# Side-chain chemistry at a nanobody interface with a putative glycosyl transferase

The target, a putative glycosyl transferase from Enterobacteriaceae, presents loops and helices in which aromatic rings and prolines lie beside polar side chains and exposed backbone. A binder must cover the nonpolar surfaces without leaving buried polar groups short of hydrogen-bond partners. All structures and binding effects described here are computed rather than measured.

Target sequence: MKILVYGINYSPELTGIGKYTGEMVEWMARQGHEVRVITAPPYYPEWQVGVNYSSWRYRREEGDATVWRCPLYVPKQPSTLKRLMHLGSFALSSFFPLMAQRRWKPDRIIGVVPTLFCTPGCAC

Starting nanobody: QVQLQESGGGLVQAGGSLRLSCAASGNTDSIIDYGWYRQAPGKEREFVAAIDLRGGTHYADSVKGRFTISRDNAKNTVYLQMNSLKPEDTAVYYCASNQNFYWGQGTQVTVSS

Backbone model:
């Protein structure tokens, strides 16, 4: 089965959504599925791009899955506005790698998003 | 809307211990993780420790073996047990949740030599 995983957080992040998405992809690859991942460089929970990764260059990695790392804005002190810019930057940069996967014709697409915004009644 | 309130900061001698608490209120069912961050004077805010919904933890290298993050889901509270404190640990400590979308106001920790 051809599986496309799209999410801003991924391995090698050591906690949270990126860790669990990495475990899921590894498991799917061991079951014989062909897996592709569109994601960002690791940055959470430090909010700093990991050693040997870049926040401003595209990178393709081969392993259990084929992984595209897309550039994005990584604020050192995220705020509501910086968070929106962070998410928006990833959405924009991942658009073309994501659309290119149409030629691969994935059987399943898994979107993994953190729950980041839920402040109804916020005064801002 | 989630509100975070830190407590437990203060002045302590080097080698001592301190336990920070962070109480969450509001829409606490939406909380997906907690983290502790700190900011020393003249430095950028840095990561200290994090805990996720499944209880998985991660620590900065500078605090591994000395600090322990834990949570009490019934009280919607996260703790940071800080042992073997060093003057370099002096900072304002901030609690955060939901991949740092919500922040507390900070509590001062001062470690004297």
């Amino acid at each position: 089965m051809k599986i496309l995983v799209y999410g801003i957080n991924y391995s090698p992040e050591l906690t949270g959504i990126g860790k669990y998405t990495g475990e899921m992809v590894e498991w799917m690859a061991r079951q014989g599925h062909e897996v592709r991942v569109i994601t960002a460089p690791p940055y959470y929970p430090e909010w700093q791009v990991g050693v040997n990764y870049s926040s401003w260059r595209y990178r393709r990695e081969e392993g259990d899955a084929t992984v595209w790392r897309c550039p994005l804005y990584v604020p050192k002190q995220p705020s509501t506005l910086k968070r929106l810019m962070h998410l928006g930057s990833f959405a924009l940069s991942s658009f073309f790698p994501l659309m290119a996967q149409r030629r691969w014709k994935p059987d399943r697409i898994i979107g993994v998003v953190p729950t980041l915004f839920c402040t109804p009644g916020c005064a801002c | 809307q989630v509100q975070l309130q830190e407590s437990g900061g203060g002045l302590v001698q080097a080698g001592g211990s301190l336990r920070l608490s962070c109480a969450a209120s509001g829409n606490t069912d939406s909380i997906i993780d907690y983290g502790w961050y700190r900011q020393a004077p003249g430095k950028e805010r840095e990561f200290v420790a994090a805990i996720d919904l499944r209880g998985g933890t991660h620590y900065a290298d500078s605090v591994k073996g000395r600090f322990t993050i834990s949570r009490d889901n019934a009280k919607n509270t996260v703790y940071l047990q800080m042992n073997s404190l060093k003057p370099e640990d002096t900072a304002v400590y901030y609690c955060a949740s939901n991949q740092n979308f919500y922040w507390g106001q900070g509590t001062q920790v001062t470690v004297s030599s």

Numbering is sequential along each chain and follows no antibody scheme. Each step mutates the best design so far and is compared with it.

## Step 1: p.Asp52Thr + p.Arg54Tyr

This CDR2 pair has no appreciable predicted effect on binding and is not kept. Binder Asp52 hydrogen-bonds to target Thr15, Tyr20 and the Gly16 backbone, whereas threonine only rests against Thr15 and Tyr20. Binder Tyr54 meets target Tyr20, as the arginine does. A new hydrogen bond from the backbone of binder Leu53 to that tyrosine may offset the losses.

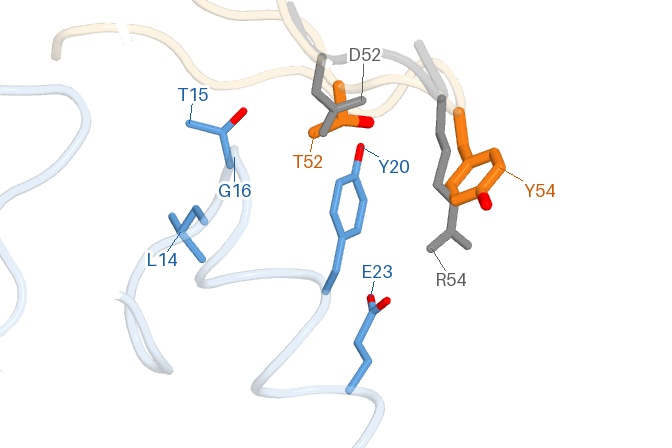
p.Asp52Thr + p.Arg54Tyr, with old side chains in gray, new ones in orange and target residues, including Thr15, Gly16 and Tyr20, in blue. Each close-up shows one of several predicted models, with close polar atoms joined by dashes; only those that persist from model to model count as bonds in the text.

## Step 2: p.Asn100Pro

In this binder, p.Asn100Pro leaves predicted affinity about unchanged. The CDR3 asparagine lies against target Trp47, while proline finds no lasting partner and the binder shifts. The asparagine's contact therefore seems to contribute little, and the starting design stays in place.

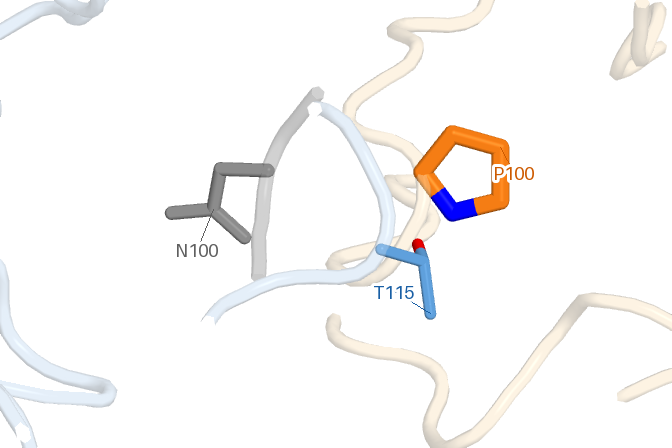
p.Asn100Pro near target Thr115, with the old binder superimposed on the new pose.

## Step 3: p.Ala50Ile

The predicted affinity with p.Ala50Ile exceeds that of the starting design. Alanine at this CDR2 position reaches only target Pro45, but isoleucine spans Thr15, Tyr44 and Pro45. The larger hydrocarbon probably fills spare room against these residues, outweighing losses that include the hydrogen bond from binder Asp52 to target Thr15. The mutation is carried forward.

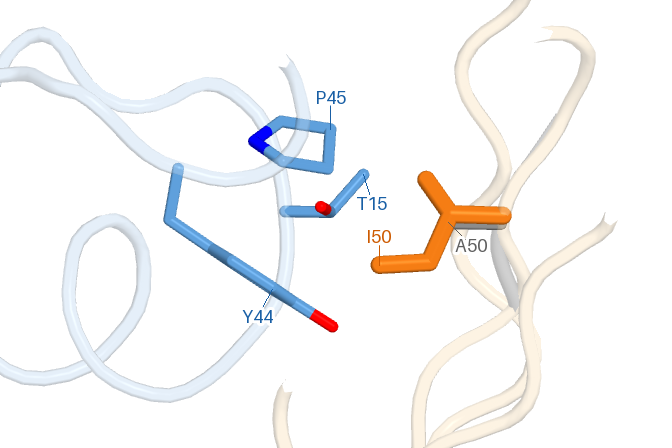
p.Ala50Ile with target Thr15, Tyr44 and Pro45.

## Step 4: p.Asp33Phe

According to the prediction, p.Asp33Phe makes the binder far worse at holding the target. The CDR1 aspartate touches and hydrogen-bonds to target Tyr44. Phenylalanine cannot form that bond and instead meets target Gly16, which binder Asp52 no longer contacts. The ring apparently removes one polar interaction and disturbs another, so the aspartate stays.

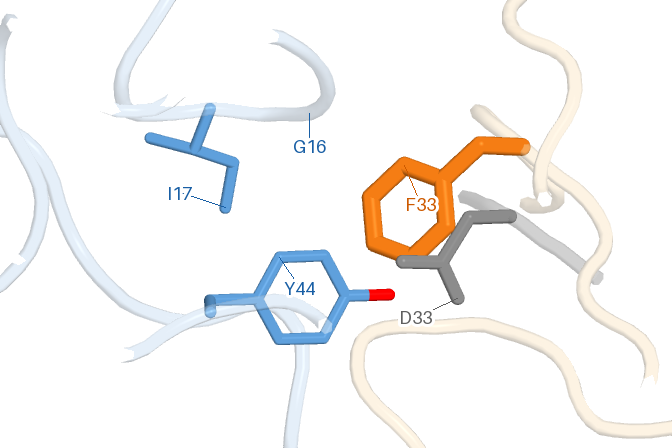
p.Asp33Phe with target Gly16, Ile17 and Tyr44.

## Step 5: p.Ile50Val

Against this target, p.Ile50Val is predicted to be neutral. Valine is one carbon smaller but still reaches target Thr15, Tyr44 and Pro45, suggesting that either branched hydrocarbon covers this patch adequately. The best design so far keeps isoleucine.

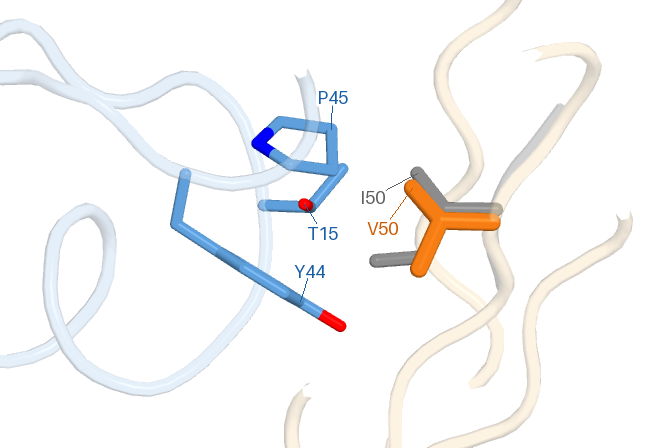
p.Ile50Val beside target Thr15, Tyr44 and Pro45.

## Step 6: p.Gly56Arg

Introducing p.Gly56Arg does little to computed affinity. The CDR2 glycine only grazes target Thr15 and Tyr20, while arginine lies along target Lys19 and forms a salt bridge with Glu23. Meanwhile, binder Asp52 loses target Tyr20, and binder Glu44 loses its salt bridge to target Lys76. These changes may cancel, and the mutation is not kept.

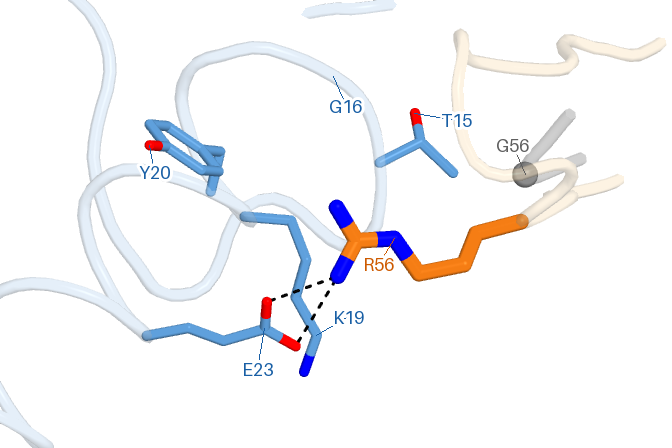
p.Gly56Arg with target Lys19, Tyr20 and Glu23.

## Step 7: p.Ile50Tyr

The affinity expected from p.Ile50Tyr falls far below that of the best design so far. The variant cannot be placed reliably on the target, so its contacts are unknown. A rigid phenol ring may be too large for the space that isoleucine occupies among target Thr15, Tyr44 and Pro45. Isoleucine remains.

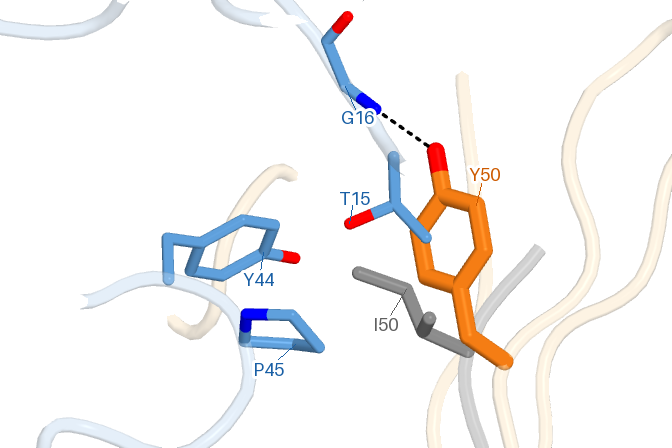
p.Ile50Tyr with target Thr15, Gly16, Tyr44 and Pro45.

## Step 8: p.Arg54Lys

As modelled, p.Arg54Lys makes the binder no better or worse at holding the target. Both side chains are long and positively charged, and both lean on target Tyr20, so arginine's guanidinium group appears dispensable. The mutation is not adopted.

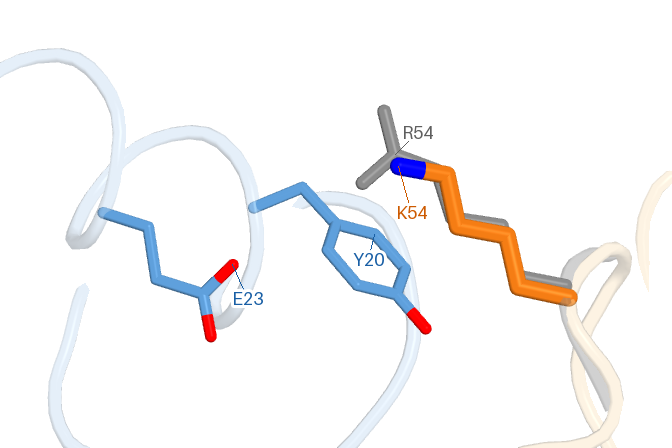
p.Arg54Lys with target Tyr20 and Glu23.

## Step 9: p.Leu53Trp

The predicted effect of p.Leu53Trp on binding is favorable. Leucine at this CDR2 position has no persistent contact, whereas tryptophan lies across target Gly16, Ile17 and Tyr20. Glycine has no side chain, which plausibly lets the broad indole approach closely and cover the neighboring nonpolar groups. The mutation joins Ile50 in the best design so far.

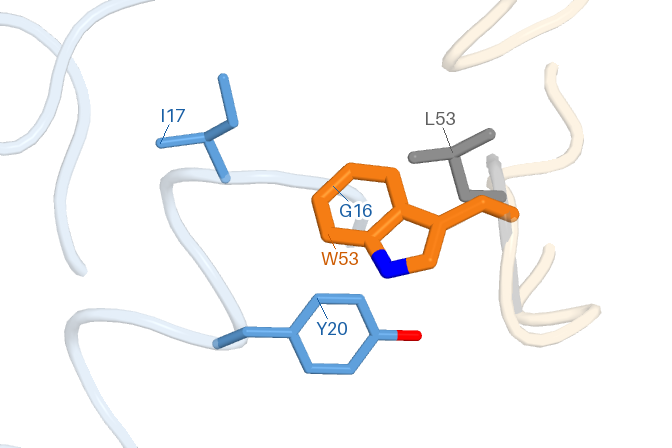
p.Leu53Trp with target Gly16, Ile17 and Tyr20.

## Step 10: p.Asp52Ser + p.Trp53Gln

Together, p.Asp52Ser + p.Trp53Gln sharply lower predicted affinity. They remove the aspartate that hydrogen-bonds to target Gly16 and Tyr20, along with the indole covering the same region. No dependable pose emerges to show what the replacements do, and the loss cannot be assigned to either alone. Both are discarded.

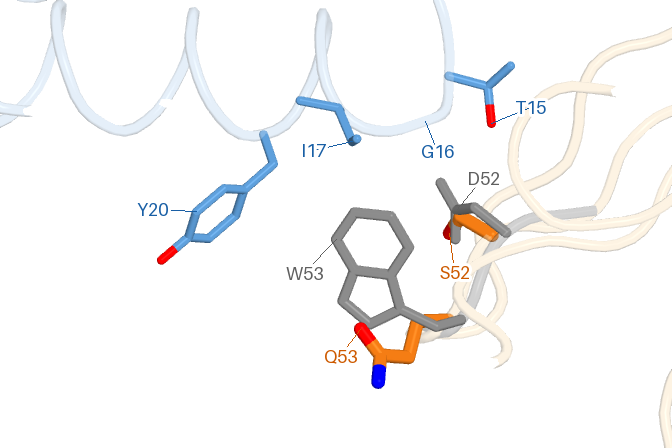
p.Asp52Ser + p.Trp53Gln with target Thr15, Gly16, Ile17 and Tyr20.

## Step 11: p.Arg54Lys

The computed affinity with p.Arg54Lys, now beside binder Trp53, roughly equals that of the best design so far. Lysine again preserves the contact with target Tyr20, so the neighboring indole seems to create no preference between the two cations. Arginine stays.

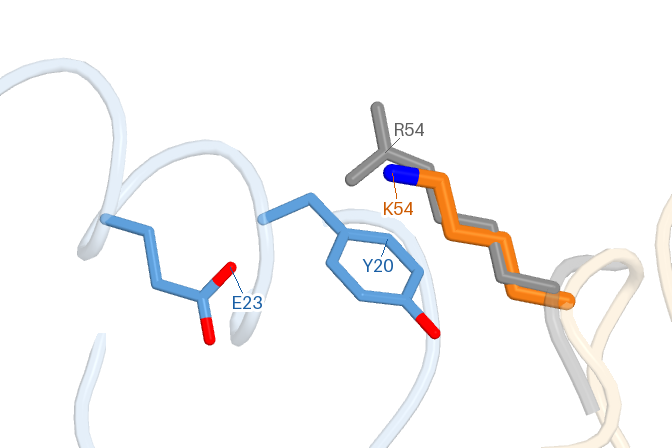
p.Arg54Lys beside target Tyr20 and Glu23.

## Step 12: p.Ile50Asp

The prediction is that p.Ile50Asp leaves the binder with a much weaker hold. Aspartate hydrogen-bonds to target Thr15 but gives up isoleucine's contacts with Tyr44 and Pro45. Binder Asp33 and Asp52 also lose their bonds to target Tyr44 and Gly16, respectively. A further carboxylate is probably costly to bury here and may repel those aspartates. It is not kept.

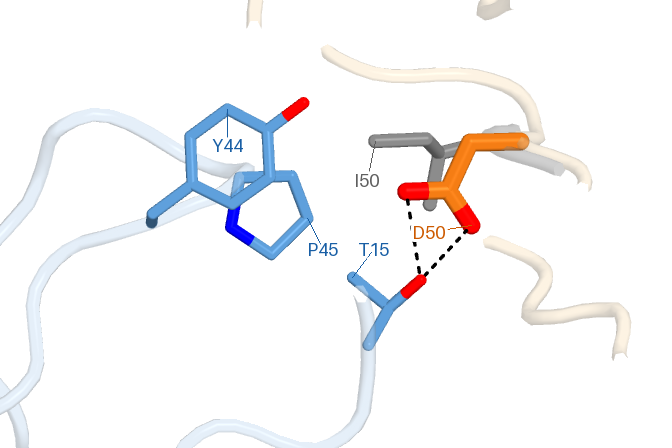
p.Ile50Asp with target Thr15, Tyr44 and Pro45.

## Step 13: p.Ile32Thr

For binding to this target, p.Ile32Thr has essentially no computed effect. The CDR1 isoleucine touches target Thr115, while the smaller, more polar threonine has no stable partner. That contact appears to be peripheral, and the design is left as it is.

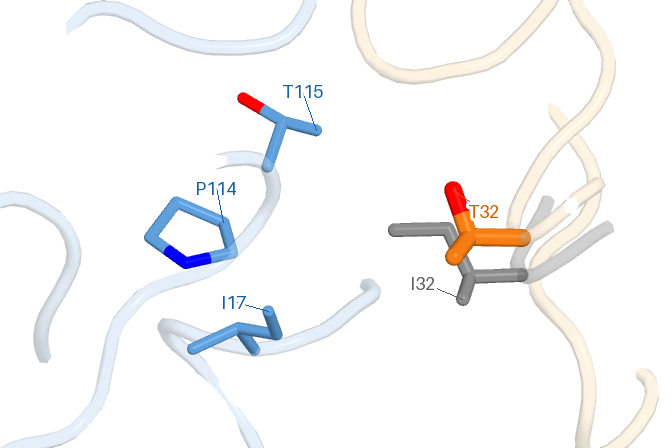
p.Ile32Thr with target Ile17, Pro114 and Thr115.

## Step 14: p.Asn100Ser + p.Tyr102Arg

In this binder, p.Asn100Ser + p.Tyr102Arg raise predicted affinity. Where the CDR3 asparagine only rests on target Trp47, serine also hydrogen-bonds to it and reaches target Pro78. Binder Arg102 merely brushes target Thr80, replacing a tyrosine with no lasting contact.

In the binder's framework, Tyr37 gains contact with target Trp47, and Trp103 with target Pro78. The smaller serine may let these surfaces settle together, although this step alone cannot separate the mutations. Both are carried forward.

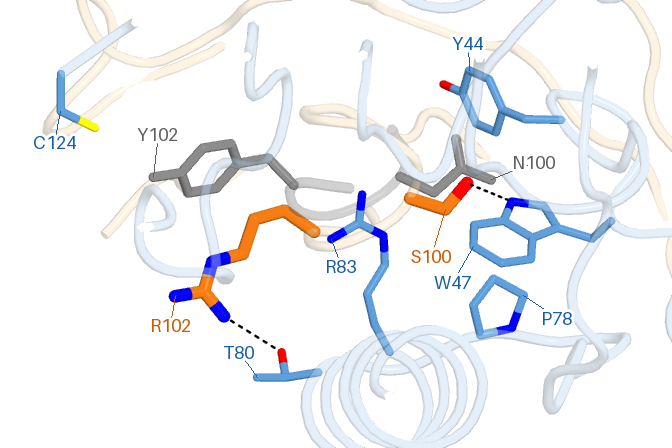
p.Asn100Ser + p.Tyr102Arg with target Trp47, Pro78, Thr80 and Arg83.

## Step 15: p.Arg102Tyr

The predicted affinity after p.Arg102Tyr about matches that of the best design so far, which keeps arginine. Restoring tyrosine removes the glancing contact with target Thr80, and binder Ser100 and Trp103 lose target Pro78. The reversion points to Ser100 as the main source of the preceding gain, perhaps through its bond to target Trp47, since the Pro78 contacts seem expendable.

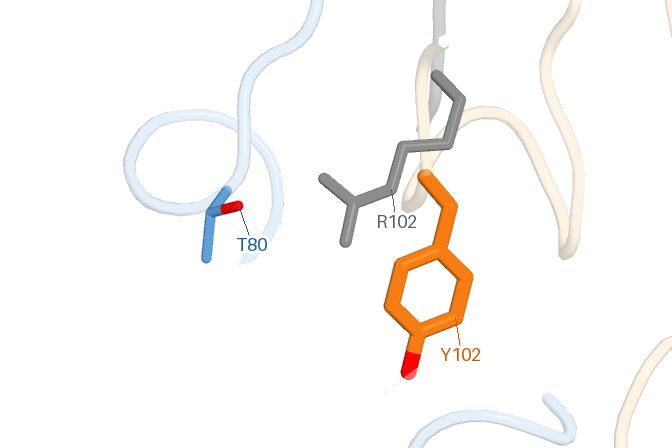
p.Arg102Tyr near target Thr80.

## Step 16: p.Asp52Glu

According to the prediction, p.Asp52Glu greatly weakens the binder's hold. Glutamate hydrogen-bonds to target Thr15 and Tyr20 but lacks aspartate's bond to the Gly16 backbone. The pose moves, and binder Trp53 loses target Gly16, Ile17 and Tyr20. Since the charge is unchanged, the extra methylene probably pushes the indole off its patch. Aspartate is retained.

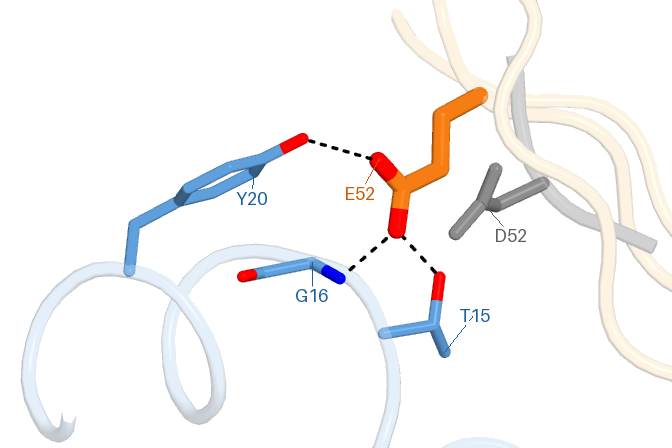
p.Asp52Glu with target Thr15, Gly16 and Tyr20.

## Step 17: p.Gly56Leu

The modelled effect of p.Gly56Leu on binding is neutral. Like glycine, leucine only skims the target, here at Leu14, Thr15 and Lys19. Binder Arg54 gains a salt bridge to target Glu23, but binder Asp52 loses target Tyr20, as in step 6. Added bulk here seems only to exchange contacts, and glycine stays.

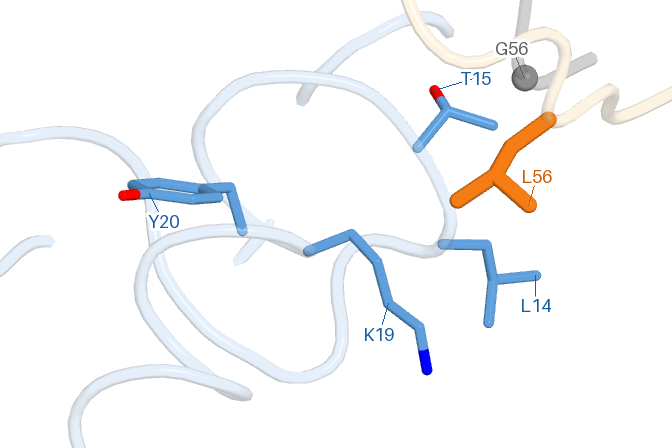
p.Gly56Leu with target Leu14, Thr15, Lys19 and Tyr20.

## Step 18: p.Asn98Arg

Introducing p.Asn98Arg greatly lowers expected affinity, and the mutation is dropped. The CDR3 asparagine makes only marginal contact with target Arg83, and the variant has no trustworthy pose, so contacts do not explain the loss. Crowding, repulsion from that arginine and an altered loop shape are all possible.

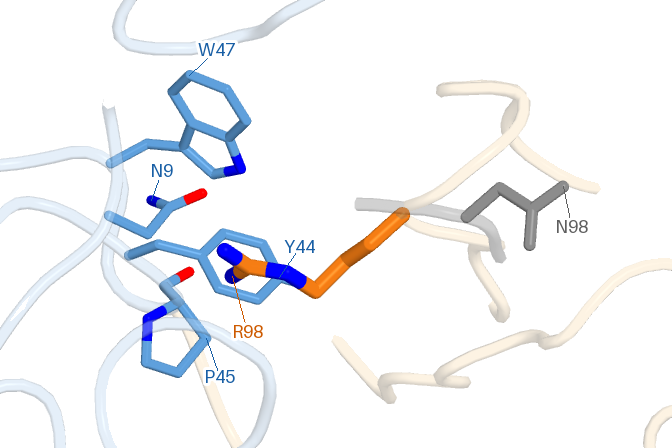
p.Asn98Arg superimposed on the earlier design's pose, with target Asn9, Tyr44, Pro45 and Trp47.

## The resulting design

The best design overall carries p.Ala50Ile + p.Leu53Trp + p.Asn100Ser + p.Tyr102Arg. Its predicted binding is far better than that of the starting nanobody, and its interface is modelled with confidence.

Final sequence: QVQLQESGGGLVQAGGSLRLSCAASGNTDSIIDYGWYRQAPGKEREFVAIIDWRGGTHYADSVKGRFTISRDNAKNTVYLQMNSLKPEDTAVYYCASNQSFRWGQGTQVTVSS

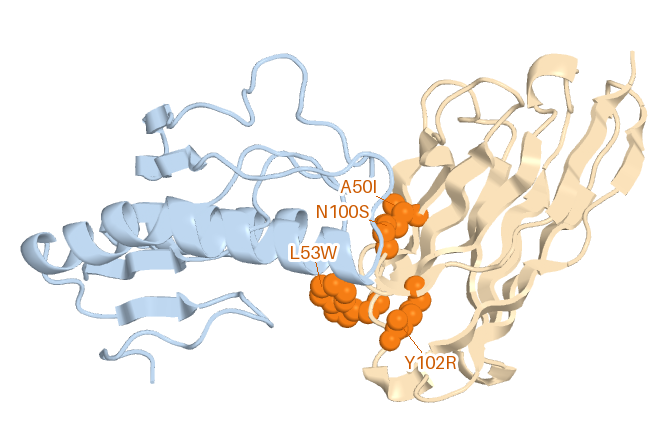
The final complex, with the target in pale blue, the binder in pale orange and side chains that differ from the start as orange spheres.

## What this target wants from a binder

The predictions favor a medium-sized, branched hydrocarbon at binder position 50, either isoleucine or valine, against target Thr15, Tyr44 and Pro45. They also favor tryptophan at binder position 53, across target Gly16, Ile17 and Tyr20.

Around this nonpolar center, the preferred binder side chains are short and polar: Asp33 for target Tyr44, Asp52 for target Gly16 and Tyr20, and Ser100 for target Trp47. Threonine is tolerated at position 52 together with Tyr54, but is untested beside Trp53. Binder His58, Gln99 and Phe101 and framework residues Tyr37, Glu44, Arg45, Phe47 and Trp103 also line the modelled interface, although no mutation tests their importance.

The substitutions tried at binder positions 32, 54, 56 and 102 matter little, even when a new salt bridge forms. The predictions strongly disfavor phenylalanine at 33, tyrosine or aspartate at 50, glutamate at 52, arginine at 98, and serine at 52 combined with glutamine at 53. Overall, they favor added bulk where it covers nonpolar target surface and leaves the neighboring hydrogen bonds largely intact.